Designing a minibinder against RsmD

The target is RsmD from Deinococci, a methyltransferase that modifies guanine 966 of 16S ribosomal RNA.

Target sequence: MARLRILGGKARGRTLAVPDSARPSPVRLRKALFDYLRGRLPRRGRFLDLYAGSGAVGLEAASEGFEAVLVESDPGAVKTLRENAHKLGLSVRVVHESADRFLERSARTGERFDVVFLDPPYDQDLAAALARVLEAGIVGPGGFVILQHPSDLILPLGERRVYGSSALTIVEVT

The site combines a helical stretch, including A127, A131, L134 and E135, with a loop running from I154 to L157 and the neighbouring strands. The binder has three helices and 72 residues, so every residue numbered above 72 belongs to the target.

Starting binder: MSDIELQARLLRAISRVSASSSLRPERFRLFRIYFRRMRAASRDSSSSRRARARRIRELIREFVEELERLSR

Backbone model:
């Protein structure tokens, strides 16, 4: 079982277990993401990790003071996420559901977030995945929708940040 | 149409043209043209922030229309 280290906040320096079904999140990308958010969000709000995987991003958000919701469809990964949150002393909401179902339900119920992060499997249509989040209307003005994707994918919107073979496309909702 | 709705429409149009390998040369042509135009608009220091944002929205609308025409 591979391990990842929390980079900042309440659980800084603690480690979390990575299930075999998920790849570790790049450290440089995770650091840059939260540096960006610290510079842009005057207060911590609600953070959605829509494809939570190991929880590297969503648990980092909780450690940084966000109210974090982590969505994951794989039951083994959900179990690991809950165990990791408990070991780290982090209060998060882990939702065992597909990303699409969560988005549909959140749009219907009016649940809102200040940040939505998505790192879908790279064999998905990533442009369509980003469109679905934007269409769901679950991020209010001043919030962000952030897609992690291969750096060879170029999308003509938002702000683009490159970290080796991975990149972030950052869309501020205006 | 809101900025978010326009951006989502752009992403849907990109998704559709990207699904067809036969559209690849024209897709690259349109991307190159519109990336250049949007970059120039965003860097135009002679315009106000509001004017730059308006120009970029107009370019995105045109881009969406061209992509949709390509995939009809």

All structures here are computed, and every effect on binding is predicted from them rather than measured. Each variant is compared with the template, the best design so far.

In the binder's first helix, Q7 rests against target L157, while L11 sits among A127, L130, A131, L155 and L157. Is Q7M/L11I affinity-enhancing, affinity-reducing or affinity-neutral?

Prediction: Strongly affinity-reducing. The model finds no reliable placement for the binder. Isoleucine branches closer to the backbone than leucine and may fit this hydrophobic pocket poorly, though Q7M could also be responsible.

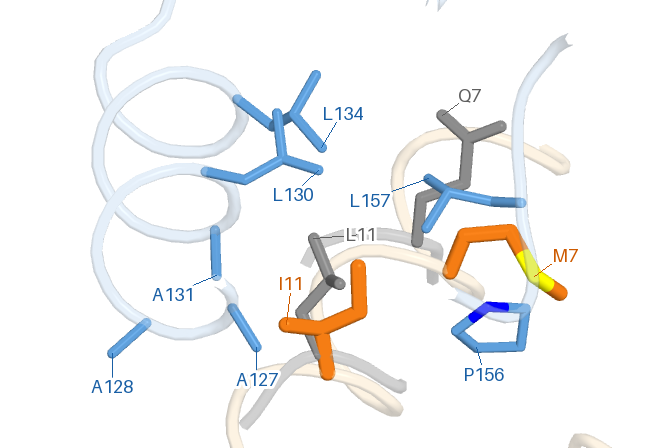
Q7M/L11I near target A127, L130, A131 and L157, with old side chains gray, new ones orange and target residues blue. The close-ups each come from a single predicted structure, whose polar contacts are dashed; the text goes by what most predictions agree on, which may be fewer bonds.

Binder I4, early in the same helix, touches target L134 and V173. What's the verdict on I4R?

Prediction: Unfavourable, with much weaker binding. No dependable complex emerges, probably because a long, charged side chain is a poor partner for two hydrophobic residues.

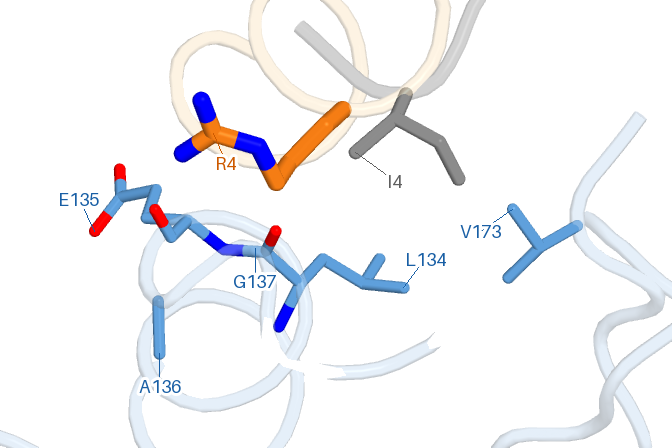
I4R laid onto the earlier design's pose, near target L134, E135 and V173.

In the second helix, binder F35 lies against target I154 and P156. What does F35D do to the strength of the complex?

Prediction: Strengthens it greatly. D35 keeps both contacts and adds a salt bridge to R160, the likely source of the gain. Binder M38 now reaches P156 and I14 shifts from P156 to A127, although R39 comes near the like-charged R160. This variant becomes the template.

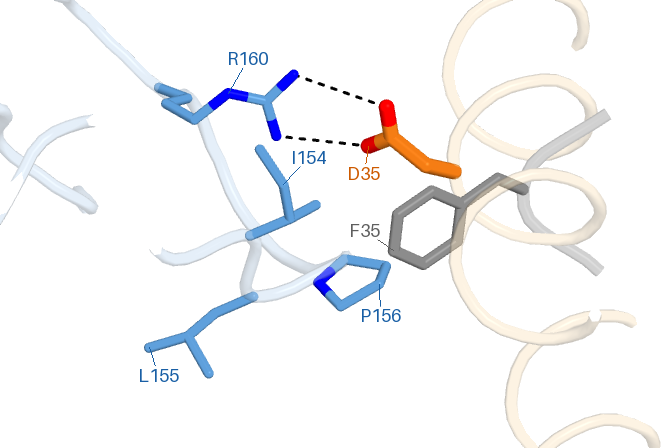
F35D beside target I154, P156 and R160.

With D35 in place, binder I4 still touches L134 and V173. How would you categorise I4R in this setting?

Prediction: Strongly affinity-reducing. R4 makes no consistent contact with the target, and I14 loses A127. The salt bridge in the template evidently cannot offset losing this hydrophobic contact.

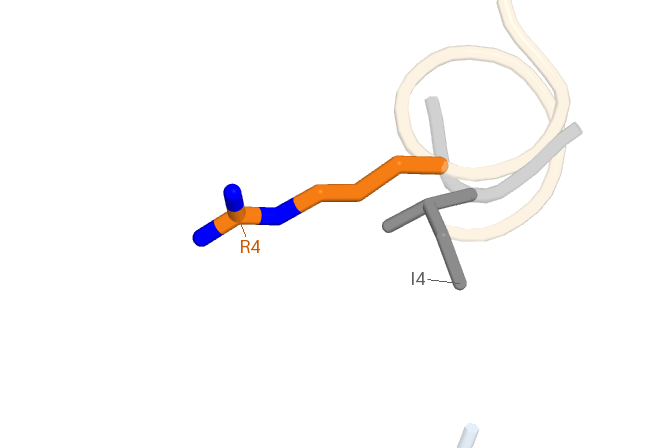
I4R with the old binder laid onto the new pose, and no target residue close enough to draw.

Binder L10 grazes P156 and L157, D35 contacts I154, P156 and R160, and F63 in the third helix leans on P156. What's the verdict on L10G/D35P/F63Y?

Prediction: Very unfavourable. The binder's position becomes uncertain. Glycine and proline both tend to destabilise helices, and proline cannot form the salt bridge, but the three mutations cannot be judged separately.

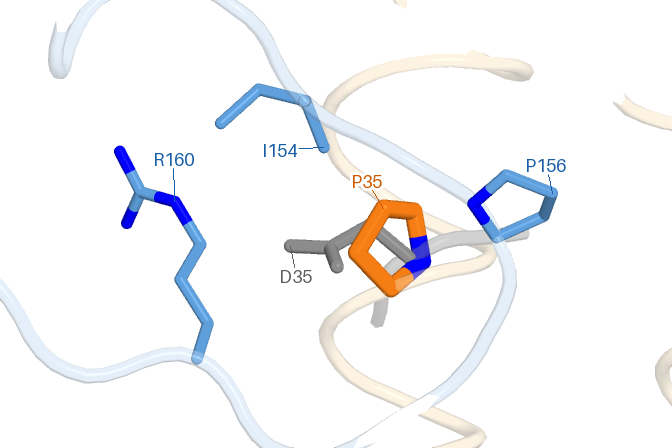
D35P near target I154, P156 and R160.

Binder A8 meets E135, and F31 in the second helix only brushes I154 and P156. What does A8V/F31N do to the complex?

Prediction: Nothing notable, so the template stays. V8 adds a contact with L134, N31 forms a hydrogen bond to the I154 backbone, and L11 regains a contact with L155, while D35 loses P156. Gains and losses may cancel.

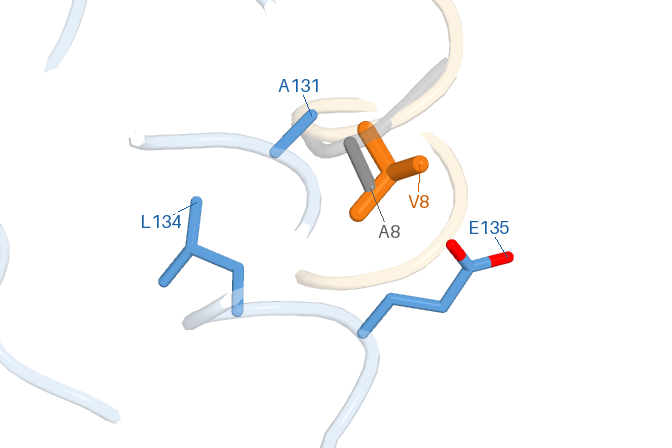
A8V beside target A131, L134 and E135.

Binder I4 lies against L134 and V173, and S15, further along its helix, forms a hydrogen bond with D125. Where does I4F/S15T fall: enhancing, reducing or neutral?

Prediction: Affinity-reducing, by a wide margin. The model cannot settle on a bound arrangement. The ring may be too bulky for position 4, or threonine's extra methyl may disturb the bond to D125.

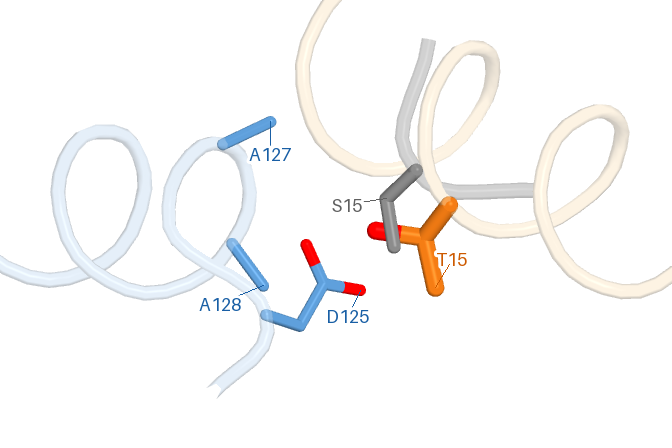
S15T laid onto the earlier design's pose, near target D125, A127 and A128.

In the template, binder L11 touches A127, L130, A131 and L157. What's the verdict on L11Y?

Prediction: Unfavourable, with far weaker binding. Y11 trades A127 for L134 and L155 and forms a hydrogen bond to the L157 backbone, but D35 loses I154, P156 and its salt bridge. The larger ring seems to shift the binder, gaining local contacts at the second helix's expense.

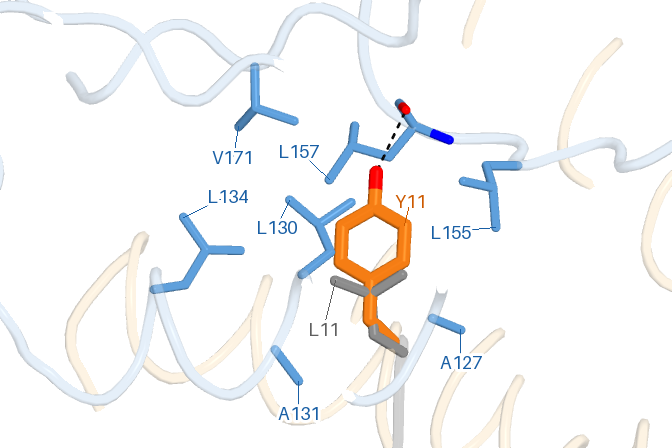
L11Y among target L130, A131, L134, L155 and L157.

Binder L10 skims P156 and L157, while D35 touches I154 and P156 and pairs with R160. What does L10A/D35S do to binding strength?

Prediction: Weakens it sharply. A10 touches L157, but S35 keeps only P156. Losing the charge pair is a plausible cause, although L10A may contribute.

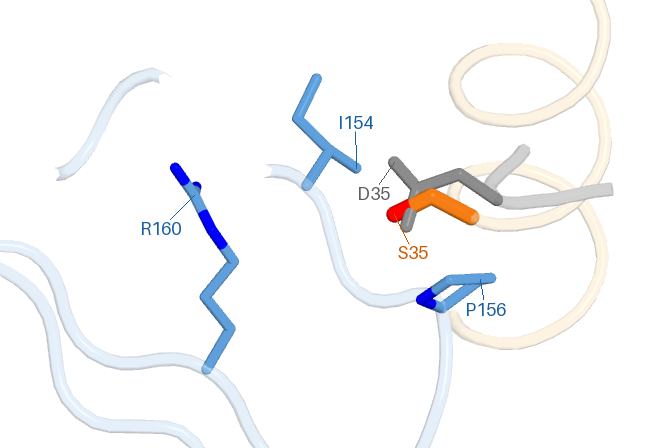
D35S near target I154, P156 and R160.

Binder F31 lightly touches I154 and P156, M38 rests on P156, and V64 in the third helix has no regular target partner. How would you categorise F31N/M38I/V64A?

Prediction: Affinity-enhancing, and all three mutations enter the template. N31 bonds to the I154 backbone, I38 keeps P156, and A64 stays out of contact. L11 regains L155 as D35 loses P156. Asparagine suits an accessible backbone group, but A8V/F31N made the same bond with no predicted gain, so it cannot take the credit alone.

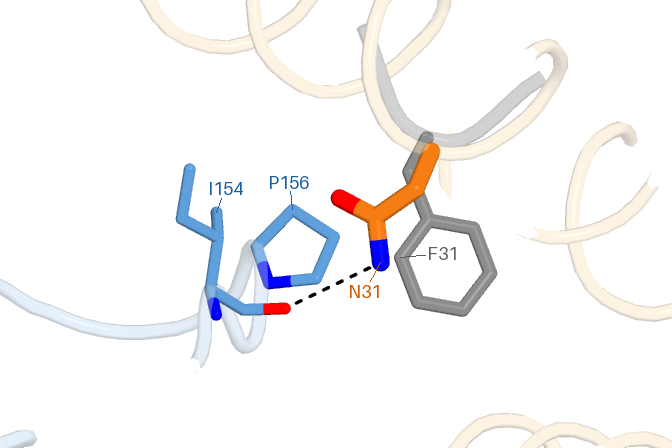
F31N beside target I154 and P156.

Binder I4 now contacts L134 and V173, D35 contacts I154, and I38 contacts P156. What's the verdict on I4L/D35N/I38P?

Prediction: Very unfavourable. No trustworthy binding mode appears. Proline may break the second helix, asparagine removes the negative charge, and leucine reshapes position 4; any of these could matter.

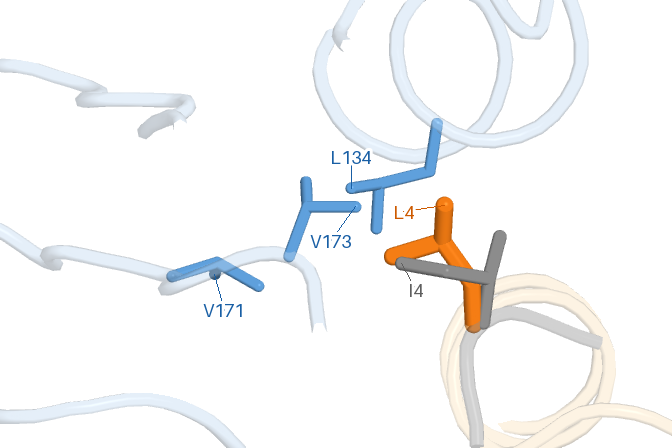
I4L near target L134, V171 and V173.

Binder I14 in the first helix sits against A127, and I38 in the second against P156. How does I14T/I38Q affect the strength of the complex?

Prediction: Weakens it greatly. Both new side chains make only glancing contacts, while I4 loses V173 and L11 loses L155. Polar residues probably cover this hydrophobic surface less well.

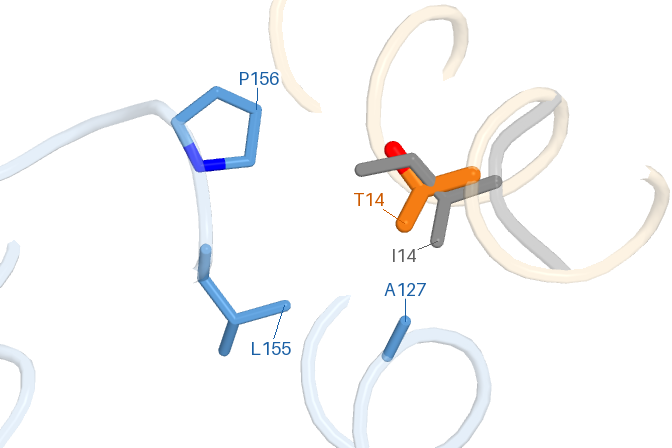
I14T near target A127, L155 and P156.

Binder L11 is surrounded by A127, L130, A131, L155 and L157. Is L11K enhancing, reducing or neutral?

Prediction: Strongly affinity-reducing. The binder has no convincing docked position. Lysine would bring a charge into a pocket with no acidic partner, which likely explains the result.

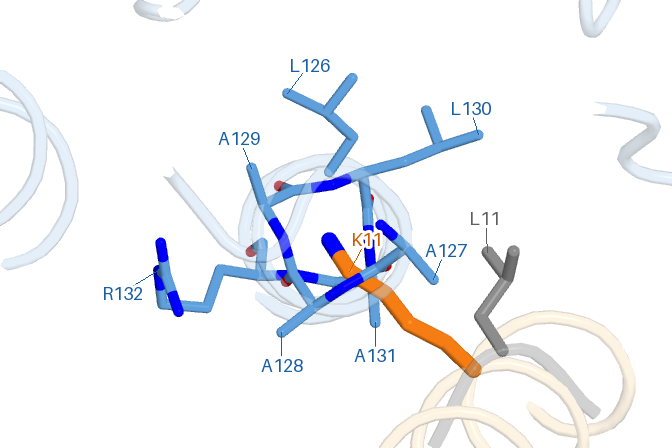
L11K laid onto the earlier design's pose, near target A127, L130 and A131.

Binder I14 touches A127, and F63 touches P156. What's the verdict on I14V/F63Q?

Prediction: Unfavourable, with much weaker binding. V14 contacts P156 instead of A127, and Q63 hardly reaches P156. L11 loses L155, and binder D3 loses a hydrogen bond to T174. Reduced hydrophobic bulk at either position may let the binder slip.

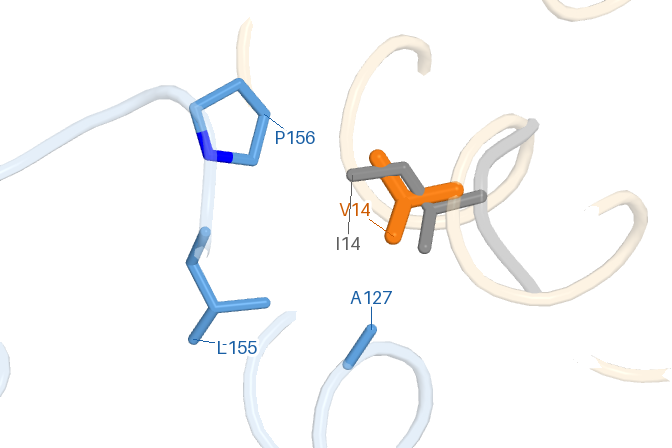
I14V near target A127, L155 and P156.

Binder D3 bonds to T174, I4 touches L134 and V173, and R39 lies near the like-charged R160. What does D3N/I4F/R39Y do to the complex?

Prediction: Weakens it substantially. N3 only brushes T174, F4 only brushes L134, and Y39 has no lasting contact. Any relief from charge repulsion appears outweighed by the loosened start of the first helix.

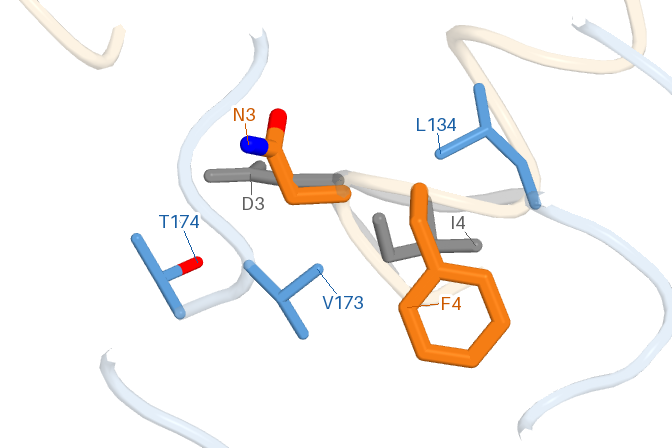
D3N/I4F near target L134, V173 and T174.

Neither binder V17 in the first helix nor E66 in the third makes sustained contact with the target. How would you categorise V17A/E66K?

Prediction: Affinity-enhancing, and this variant becomes the template. Both positions remain out of contact, while I14 gains L155. The contacts do not really explain the improvement, which may arise indirectly through the binder's own fold.

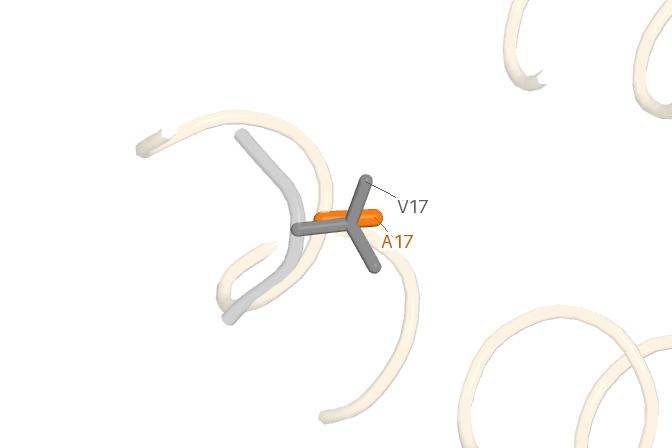
V17A, with no target residue close enough to draw.

Binder A8 sits against target E135. What's the verdict on A8R?

Prediction: Very unfavourable. R8 touches L134 and E135 but forms no salt bridge. D3 loses T174, I4 loses V173 and L11 loses L155. Since valine was tolerated here alongside F31N, arginine's length or charge probably displaces the helix.

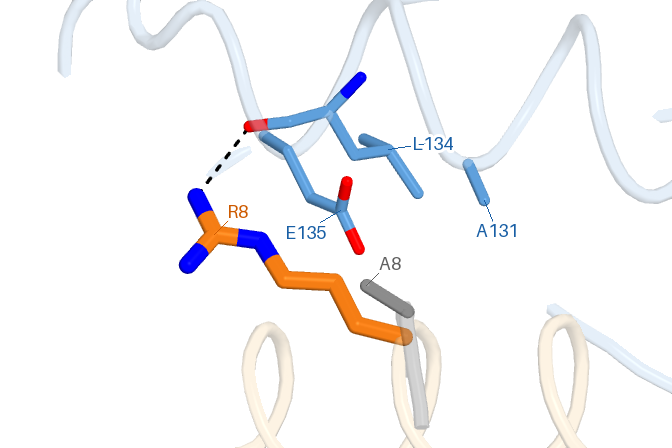
A8R beside target A131, L134 and E135.

The best design overall carries V17A/F31N/F35D/M38I/V64A/E66K. It is predicted to bind far better than the starting binder, with a confidently modelled interface in which D35 contacts I154, P156 and R160.

Final binder: MSDIELQARLLRAISRASASSSLRPERFRLNRIYDRRIRAASRDSSSSRRARARRIRELIREFAEKLERLSR

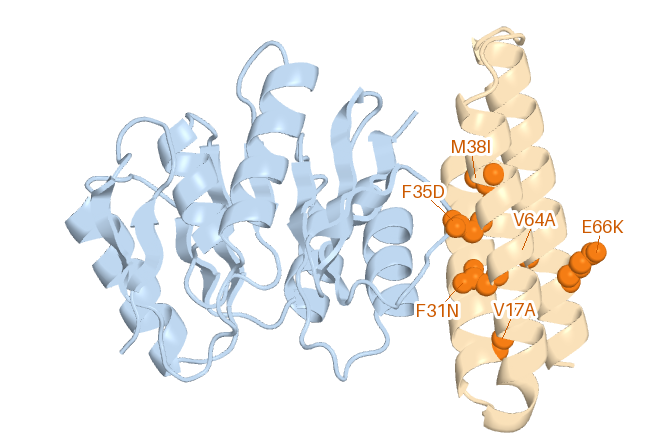
The final complex, with the target pale blue, the binder pale orange and the changed side chains as orange spheres.

The predictions favour a first helix with well-fitting aliphatic side chains: isoleucine at 4 against L134 and V173, leucine at 11 in the pocket between the target's helix and loop, and isoleucine at 14 against A127 and L155. Position 8 seems best kept small. Around this core, binder D3 and S15 form hydrogen bonds with T174 and D125, and R12 pairs with E135, though none is tested alone.

On the second helix, the clearest predicted gain comes from aspartate at 35, facing R160. The favoured design also offers N31 to the I154 backbone and covers P156 with hydrophobic residues at 38 and 63. The predictions argue against arginine at 4 or 8 and lysine or tyrosine at 11. Less certainly, since these come only in combinations, they disfavour phenylalanine at 4, polar replacements at 14, 38 and 63, removing the charge at 35, and glycine or proline within the binding helices.